Interviewer: The target is a DUF2325 domain-containing protein from Bacillota, possibly a single domain of it: MSVVIIGGHERMERIYKDTGKKHGCKVKVFTKMQGNLMKRIGNPDYIVTFTDVVSHKLLDMTMKISRKKNIPNLRCHNSSLQALENALMEVKSNAKVNSLKKNQI

The starting binder is an antibody Fv: VH: EVQLVESGGGLVQPGGSLRLSCAASGYTFDDYKMNWVRQAPGKGLEWVGMIKPKDDETRYNQKFKDRFTISVDKSKNTLYLQMNSLRAEDTAVYYCARDKDDDNGDIFAYWGQGTLVTVSS VL: DIQMTQSPSSLSASVGDRVTITCRASKTVDVLLAWYQQKPGKAPKLLIYSASNLQSGVPSRFSGSGSGTDFTLTISSLQPEDFATYYCQQFWTLPLTFGQGTKVEIK

What is the site like?

Designer: Target residues Glu10, Arg11, Met12, Glu13, Arg14, Ile15 and Leu81 lie in helices, with His9 and Ser80 in loops, so charged and hydrophobic side chains sit together. The starting Fv has no reliable pose. Every structure and binding effect described here is predicted rather than measured.

Binder residues carry H: or L: for the heavy or light chain, target residues have no prefix, and numbering is sequential along each chain. Each step is compared with the parent sequence, the best design so far.

Interviewer: What happens with H:N104Y and L:L32P?

Designer: The pair underperforms in silico. CDR-H3 trades a small amide for an aromatic ring, while CDR-L1 takes a proline that restricts its backbone. Neither design has a dependable pose, so contacts cannot explain the result.

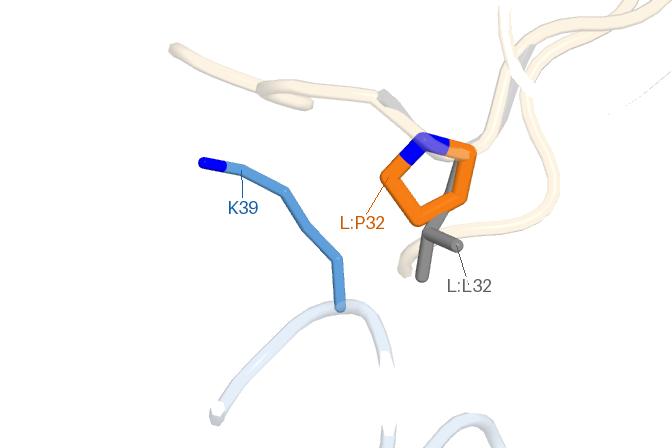
L:L32P is shown near target Lys39, with the old binder laid onto the new pose, the old side chain gray, the new one orange and the target residue blue. Here and below, any dashes link polar atoms that lie close in one sampled model; the description keeps to bonds found in a majority of the models.

Interviewer: And L:D30S alone?

Designer: It also underperforms. Serine shortens this CDR-L1 side chain and removes its negative charge, and the pose remains uncertain.

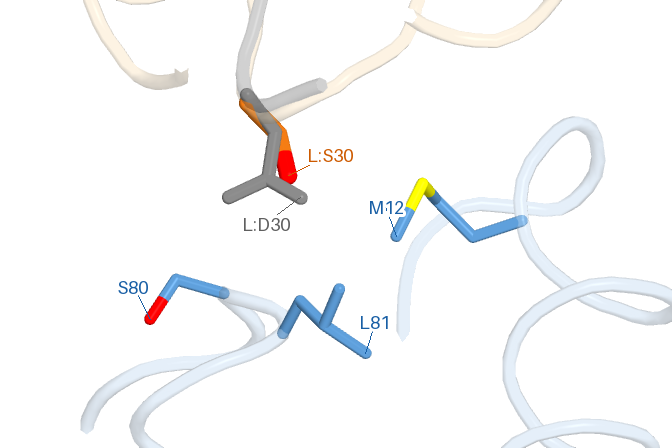
L:D30S is shown with target Met12, Ser80 and Leu81.

Interviewer: What if L:S50R and L:L94K accompany L:D30S?

Designer: The modelled interface deteriorates. All three light-chain loops become more positive, which may suit an arginine-bearing site poorly, though there is no settled pose to support that inference.

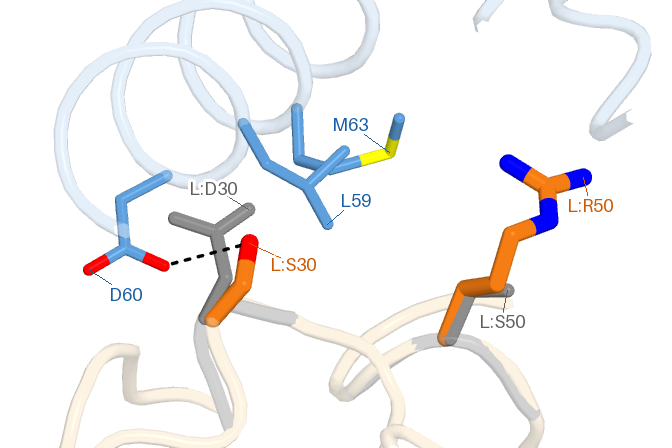
L:D30S and L:S50R appear with target Leu59, Asp60 and Met63, the old binder laid onto the new pose.

Interviewer: How about L:D30E with L:F91A?

Designer: This step underperforms the parent sequence. Glutamate keeps the charge but adds a methylene, and alanine strips an aromatic ring from CDR-L3. Their effects cannot be separated here.

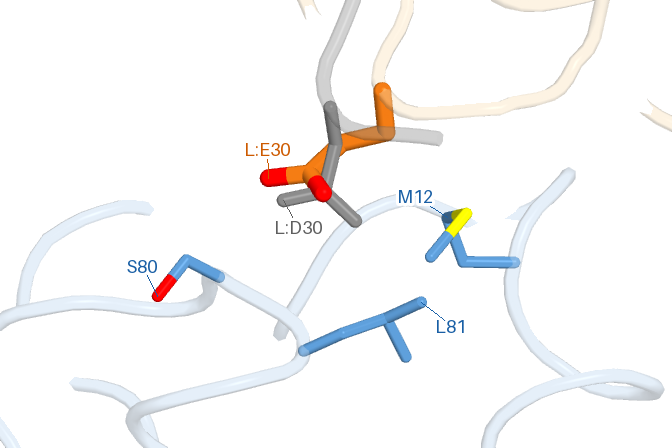
L:D30E is shown with target Met12, Ser80 and Leu81.

Interviewer: What do H:D31K, L:T93I and L:L94K do?

Designer: Together they underperform in silico. A charge reverses in CDR-H1, while CDR-L3 loses a hydroxyl and gains a lysine. Added positive charge is again a possible cause, but no trustworthy contacts confirm it.

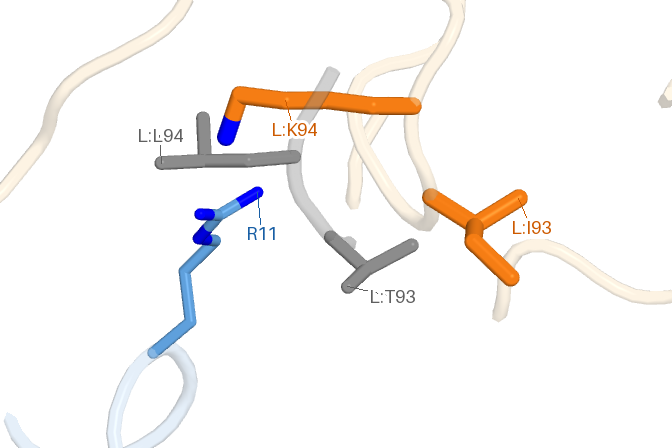
L:L94K and L:T93I are shown with target Arg11.

Interviewer: How does L:D30N fare?

Designer: The modelled interface deteriorates, still without a reliable pose. Asparagine is about the size of aspartate but neutral, which suggests that the charge matters.

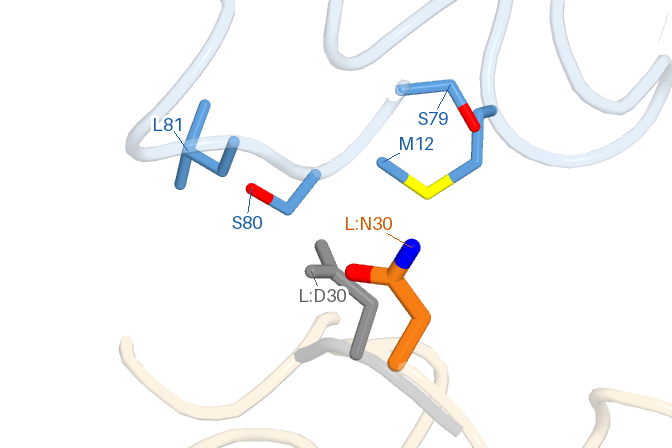
L:D30N appears with target Met12, Ser79, Ser80 and Leu81.

Interviewer: And H:D106I, L:L32V and L:F91Q?

Designer: That combination underperforms. CDR-H3 exchanges an acid for a hydrophobic side chain, a CDR-L1 leucine shrinks, and a CDR-L3 ring becomes a polar amide. The placement is too uncertain to say why it loses.

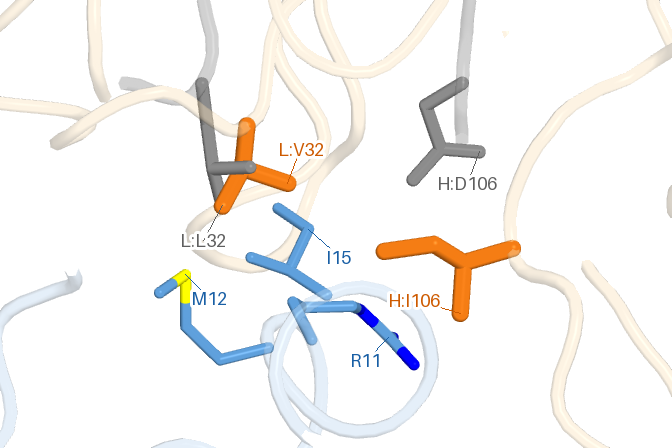
L:L32V and H:D106I are shown with target Arg11, Met12 and Ile15.

Interviewer: What about L:D30E by itself?

Designer: It underperforms in silico even with L:Phe91 intact. Keeping the charge is evidently not enough, so length probably matters too, although the pose is unresolved.

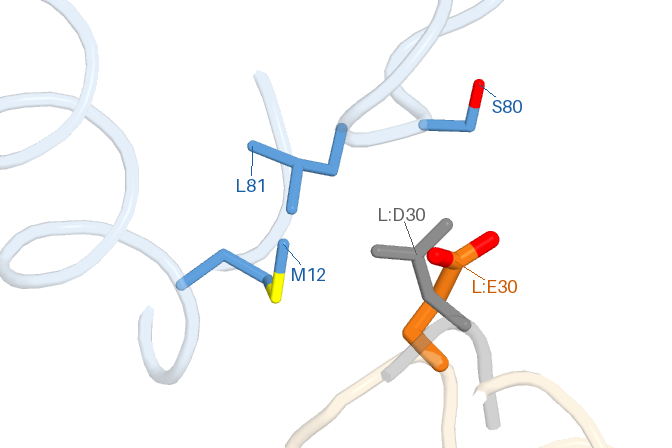
L:D30E appears with target Met12, Ser80 and Leu81.

Interviewer: What comes of H:D101E, L:W92F and L:L94F?

Designer: The modelled interface deteriorates. A CDR-H3 acid lengthens, and phenylalanines replace both tryptophan and leucine in CDR-L3. No dependable contacts single out a cause.

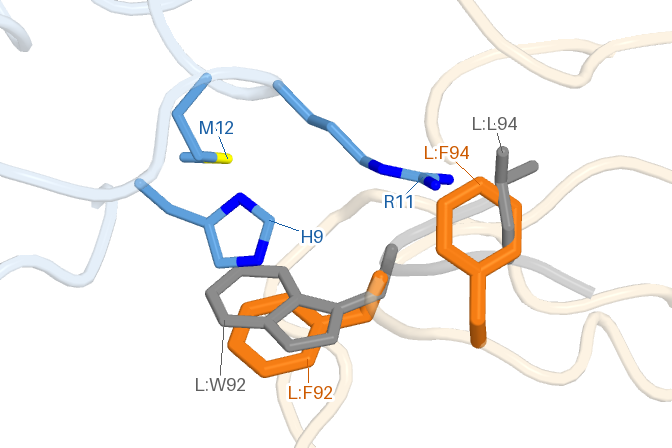
L:W92F and L:L94F are shown with target His9, Arg11 and Met12.

Interviewer: And H:I107V with L:W92L and L:L94P?

Designer: These underperform, so the starting design remains the parent sequence. They trim a CDR-H3 side chain, remove the CDR-L3 indole and constrain that loop, without producing a settled pose.

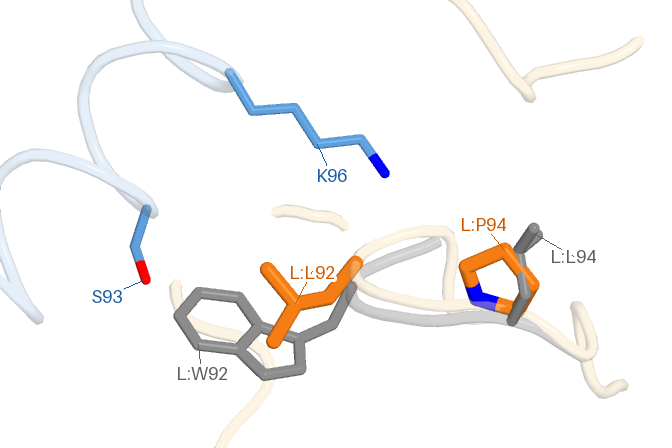
L:W92L and L:L94P appear with target Ser93 and Lys96, the old binder laid onto the new pose.

Interviewer: What happens with H:D103G and L:L94D?

Designer: The pair outperforms the parent sequence in silico and is carried forward. A credible pose now emerges, in which L:Asp94 in CDR-L3 forms a salt bridge with Arg11, something leucine cannot do. H:Gly103 in CDR-H3 only grazes Arg14. The charge pair may anchor the Fv while glycine lets its loop adjust, but neither replacement is tested alone.

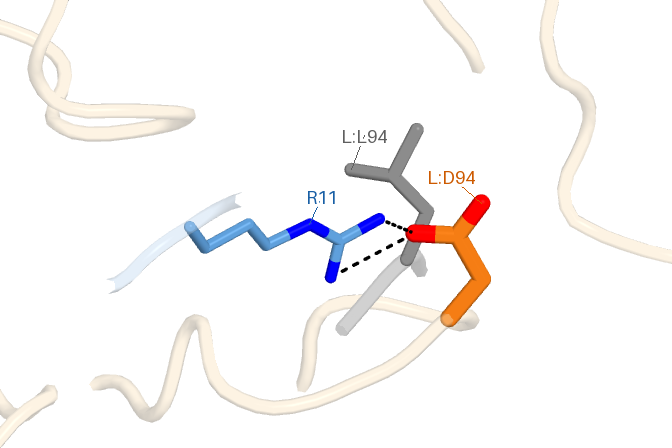
L:L94D is shown with target Arg11.

Interviewer: What does L:F91P do on that background?

Designer: The modelled interface improves, and the proline stays. This CDR-L3 position hydrogen-bonds to Arg11 through its backbone both before and after, so that contact does not need the aromatic ring. Neighbouring L:Trp92 now rests against Met12, suggesting that proline shapes the loop to present the tryptophan.

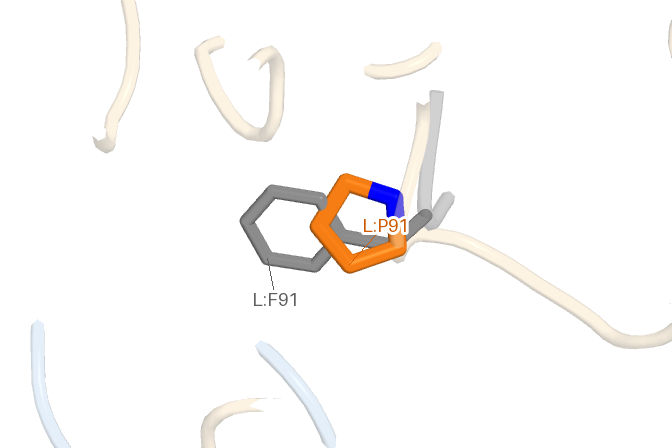
L:F91P is shown, with no target residue close enough to draw.

Interviewer: How about H:G105A, H:D106E and L:S50N?

Designer: This step outperforms in silico, and all three join the parent sequence. In CDR-L2, L:Asn50 packs against Ile15, which serine only brushed. In CDR-H3, H:Ala105 makes a glancing contact with Arg11, where glycine had no steady partner.

There are losses too. H:Glu106 only skims Arg11, giving up the aspartate's salt bridge, and H:Asn104 stops packing against Arg14. Better coverage of Ile15 may outweigh these, but the gain belongs to the set.

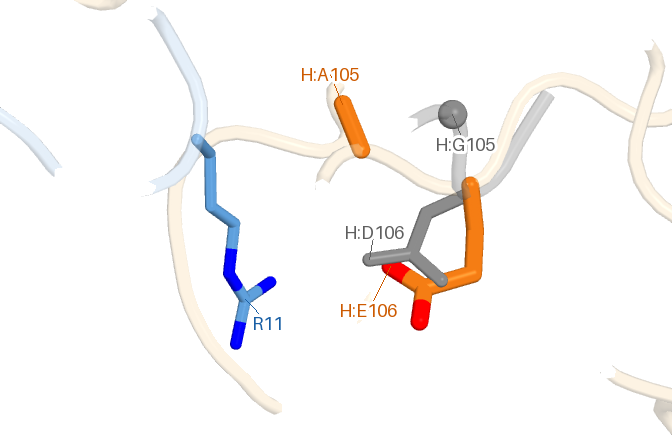
H:D106E and H:G105A are shown with target Arg11.

Interviewer: And H:D99N?

Designer: The modelled interface improves, so the replacement is kept. Neither aspartate nor asparagine at this CDR-H3 position touches the target consistently, and L:Val31 loses its packing against Met12. The contacts do not explain the gain, though removing a charge might affect the loop's conformation.

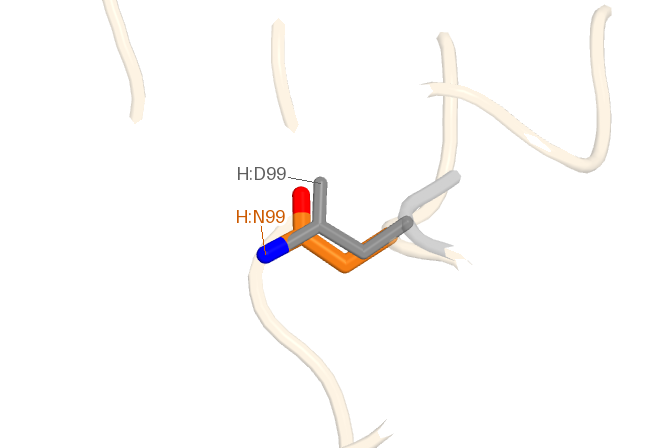
H:D99N is shown, with no target residue near enough to draw.

Interviewer: What about L:D30F?

Designer: It underperforms in silico by a large margin and is dropped. In the parent sequence, L:Asp30 lies against Met12 and Ser80 and hydrogen-bonds to the backbone of Leu81. With phenylalanine, the Fv no longer has a reliable pose. The bulky ring cannot make that bond and may not fit. A need for a short, charged acceptor would also account for the serine, asparagine and glutamate results on the starting background.

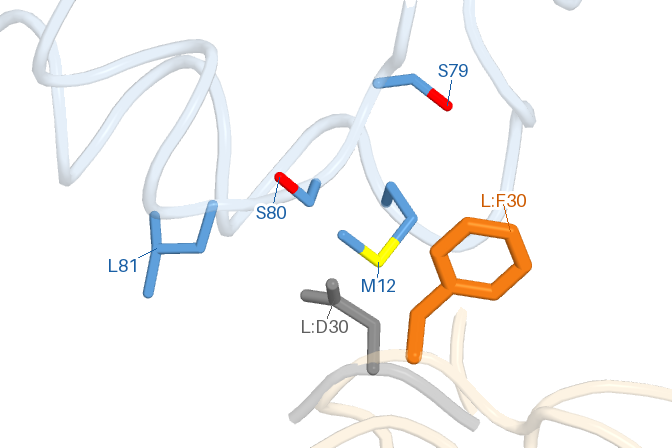
L:D30F appears with target Met12, Ser79, Ser80 and Leu81.

Interviewer: Which design is best overall?

Designer: The one carrying H:D99N, H:D103G, H:G105A, H:D106E, L:S50N, L:F91P and L:L94D. It far outperforms the start in silico, and its interface is predicted with confidence.

Its sequence is: VH: EVQLVESGGGLVQPGGSLRLSCAASGYTFDDYKMNWVRQAPGKGLEWVGMIKPKDDETRYNQKFKDRFTISVDKSKNTLYLQMNSLRAEDTAVYYCARNKDDGNAEIFAYWGQGTLVTVSS VL: DIQMTQSPSSLSASVGDRVTITCRASKTVDVLLAWYQQKPGKAPKLLIYNASNLQSGVPSRFSGSGSGTDFTLTISSLQPEDFATYYCQQPWTDPLTFGQGTKVEIK

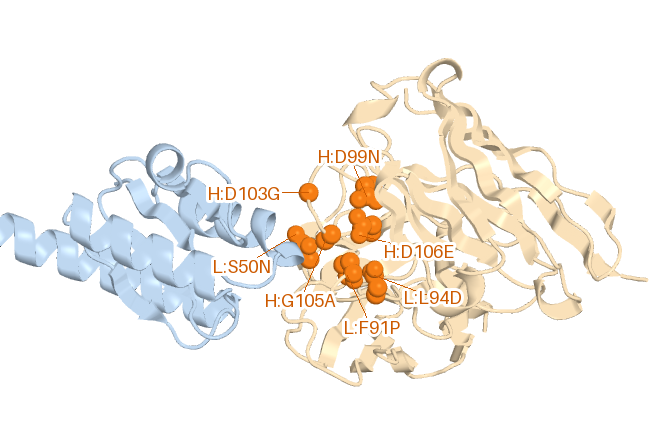
The whole final complex shows the target in pale blue and the binder in pale orange, with side chains that differ from the start as orange spheres.

Interviewer: What does this target want from a binder?

Designer: The predictions favor well-placed acids facing its arginines: L:Asp94 for Arg11, and H:Asp101 and H:Asp102 for Arg14. Placement seems to count for more than total charge, since improving steps remove H:Asp99 and H:Asp103. The polar H:Asn104 hydrogen-bonds to Glu13 and the Glu10 backbone while lying against Glu10 and Arg11.

They also favor close cover of the hydrophobic patch. L:Val31 meets Ile15 and Leu81, L:Leu32 spans Arg11, Met12 and Ile15, and L:Asn50 adds packing at Ile15. The aromatic L:Trp92 covers His9 and Met12, while the backbones of L:Pro91 and L:Trp92 hydrogen-bond to Arg11 and His9, respectively.

The best-supported preference is for aspartate at L:Asp30, where every tested replacement underperforms. Adding lysine or arginine to the loops looks unfavorable, and H:Arg59 already places a like charge near Arg11. Replacing L:Leu32, L:Trp92, H:Asp101 or H:Asn104 also looks risky, although both cautions rest on steps with several replacements at once.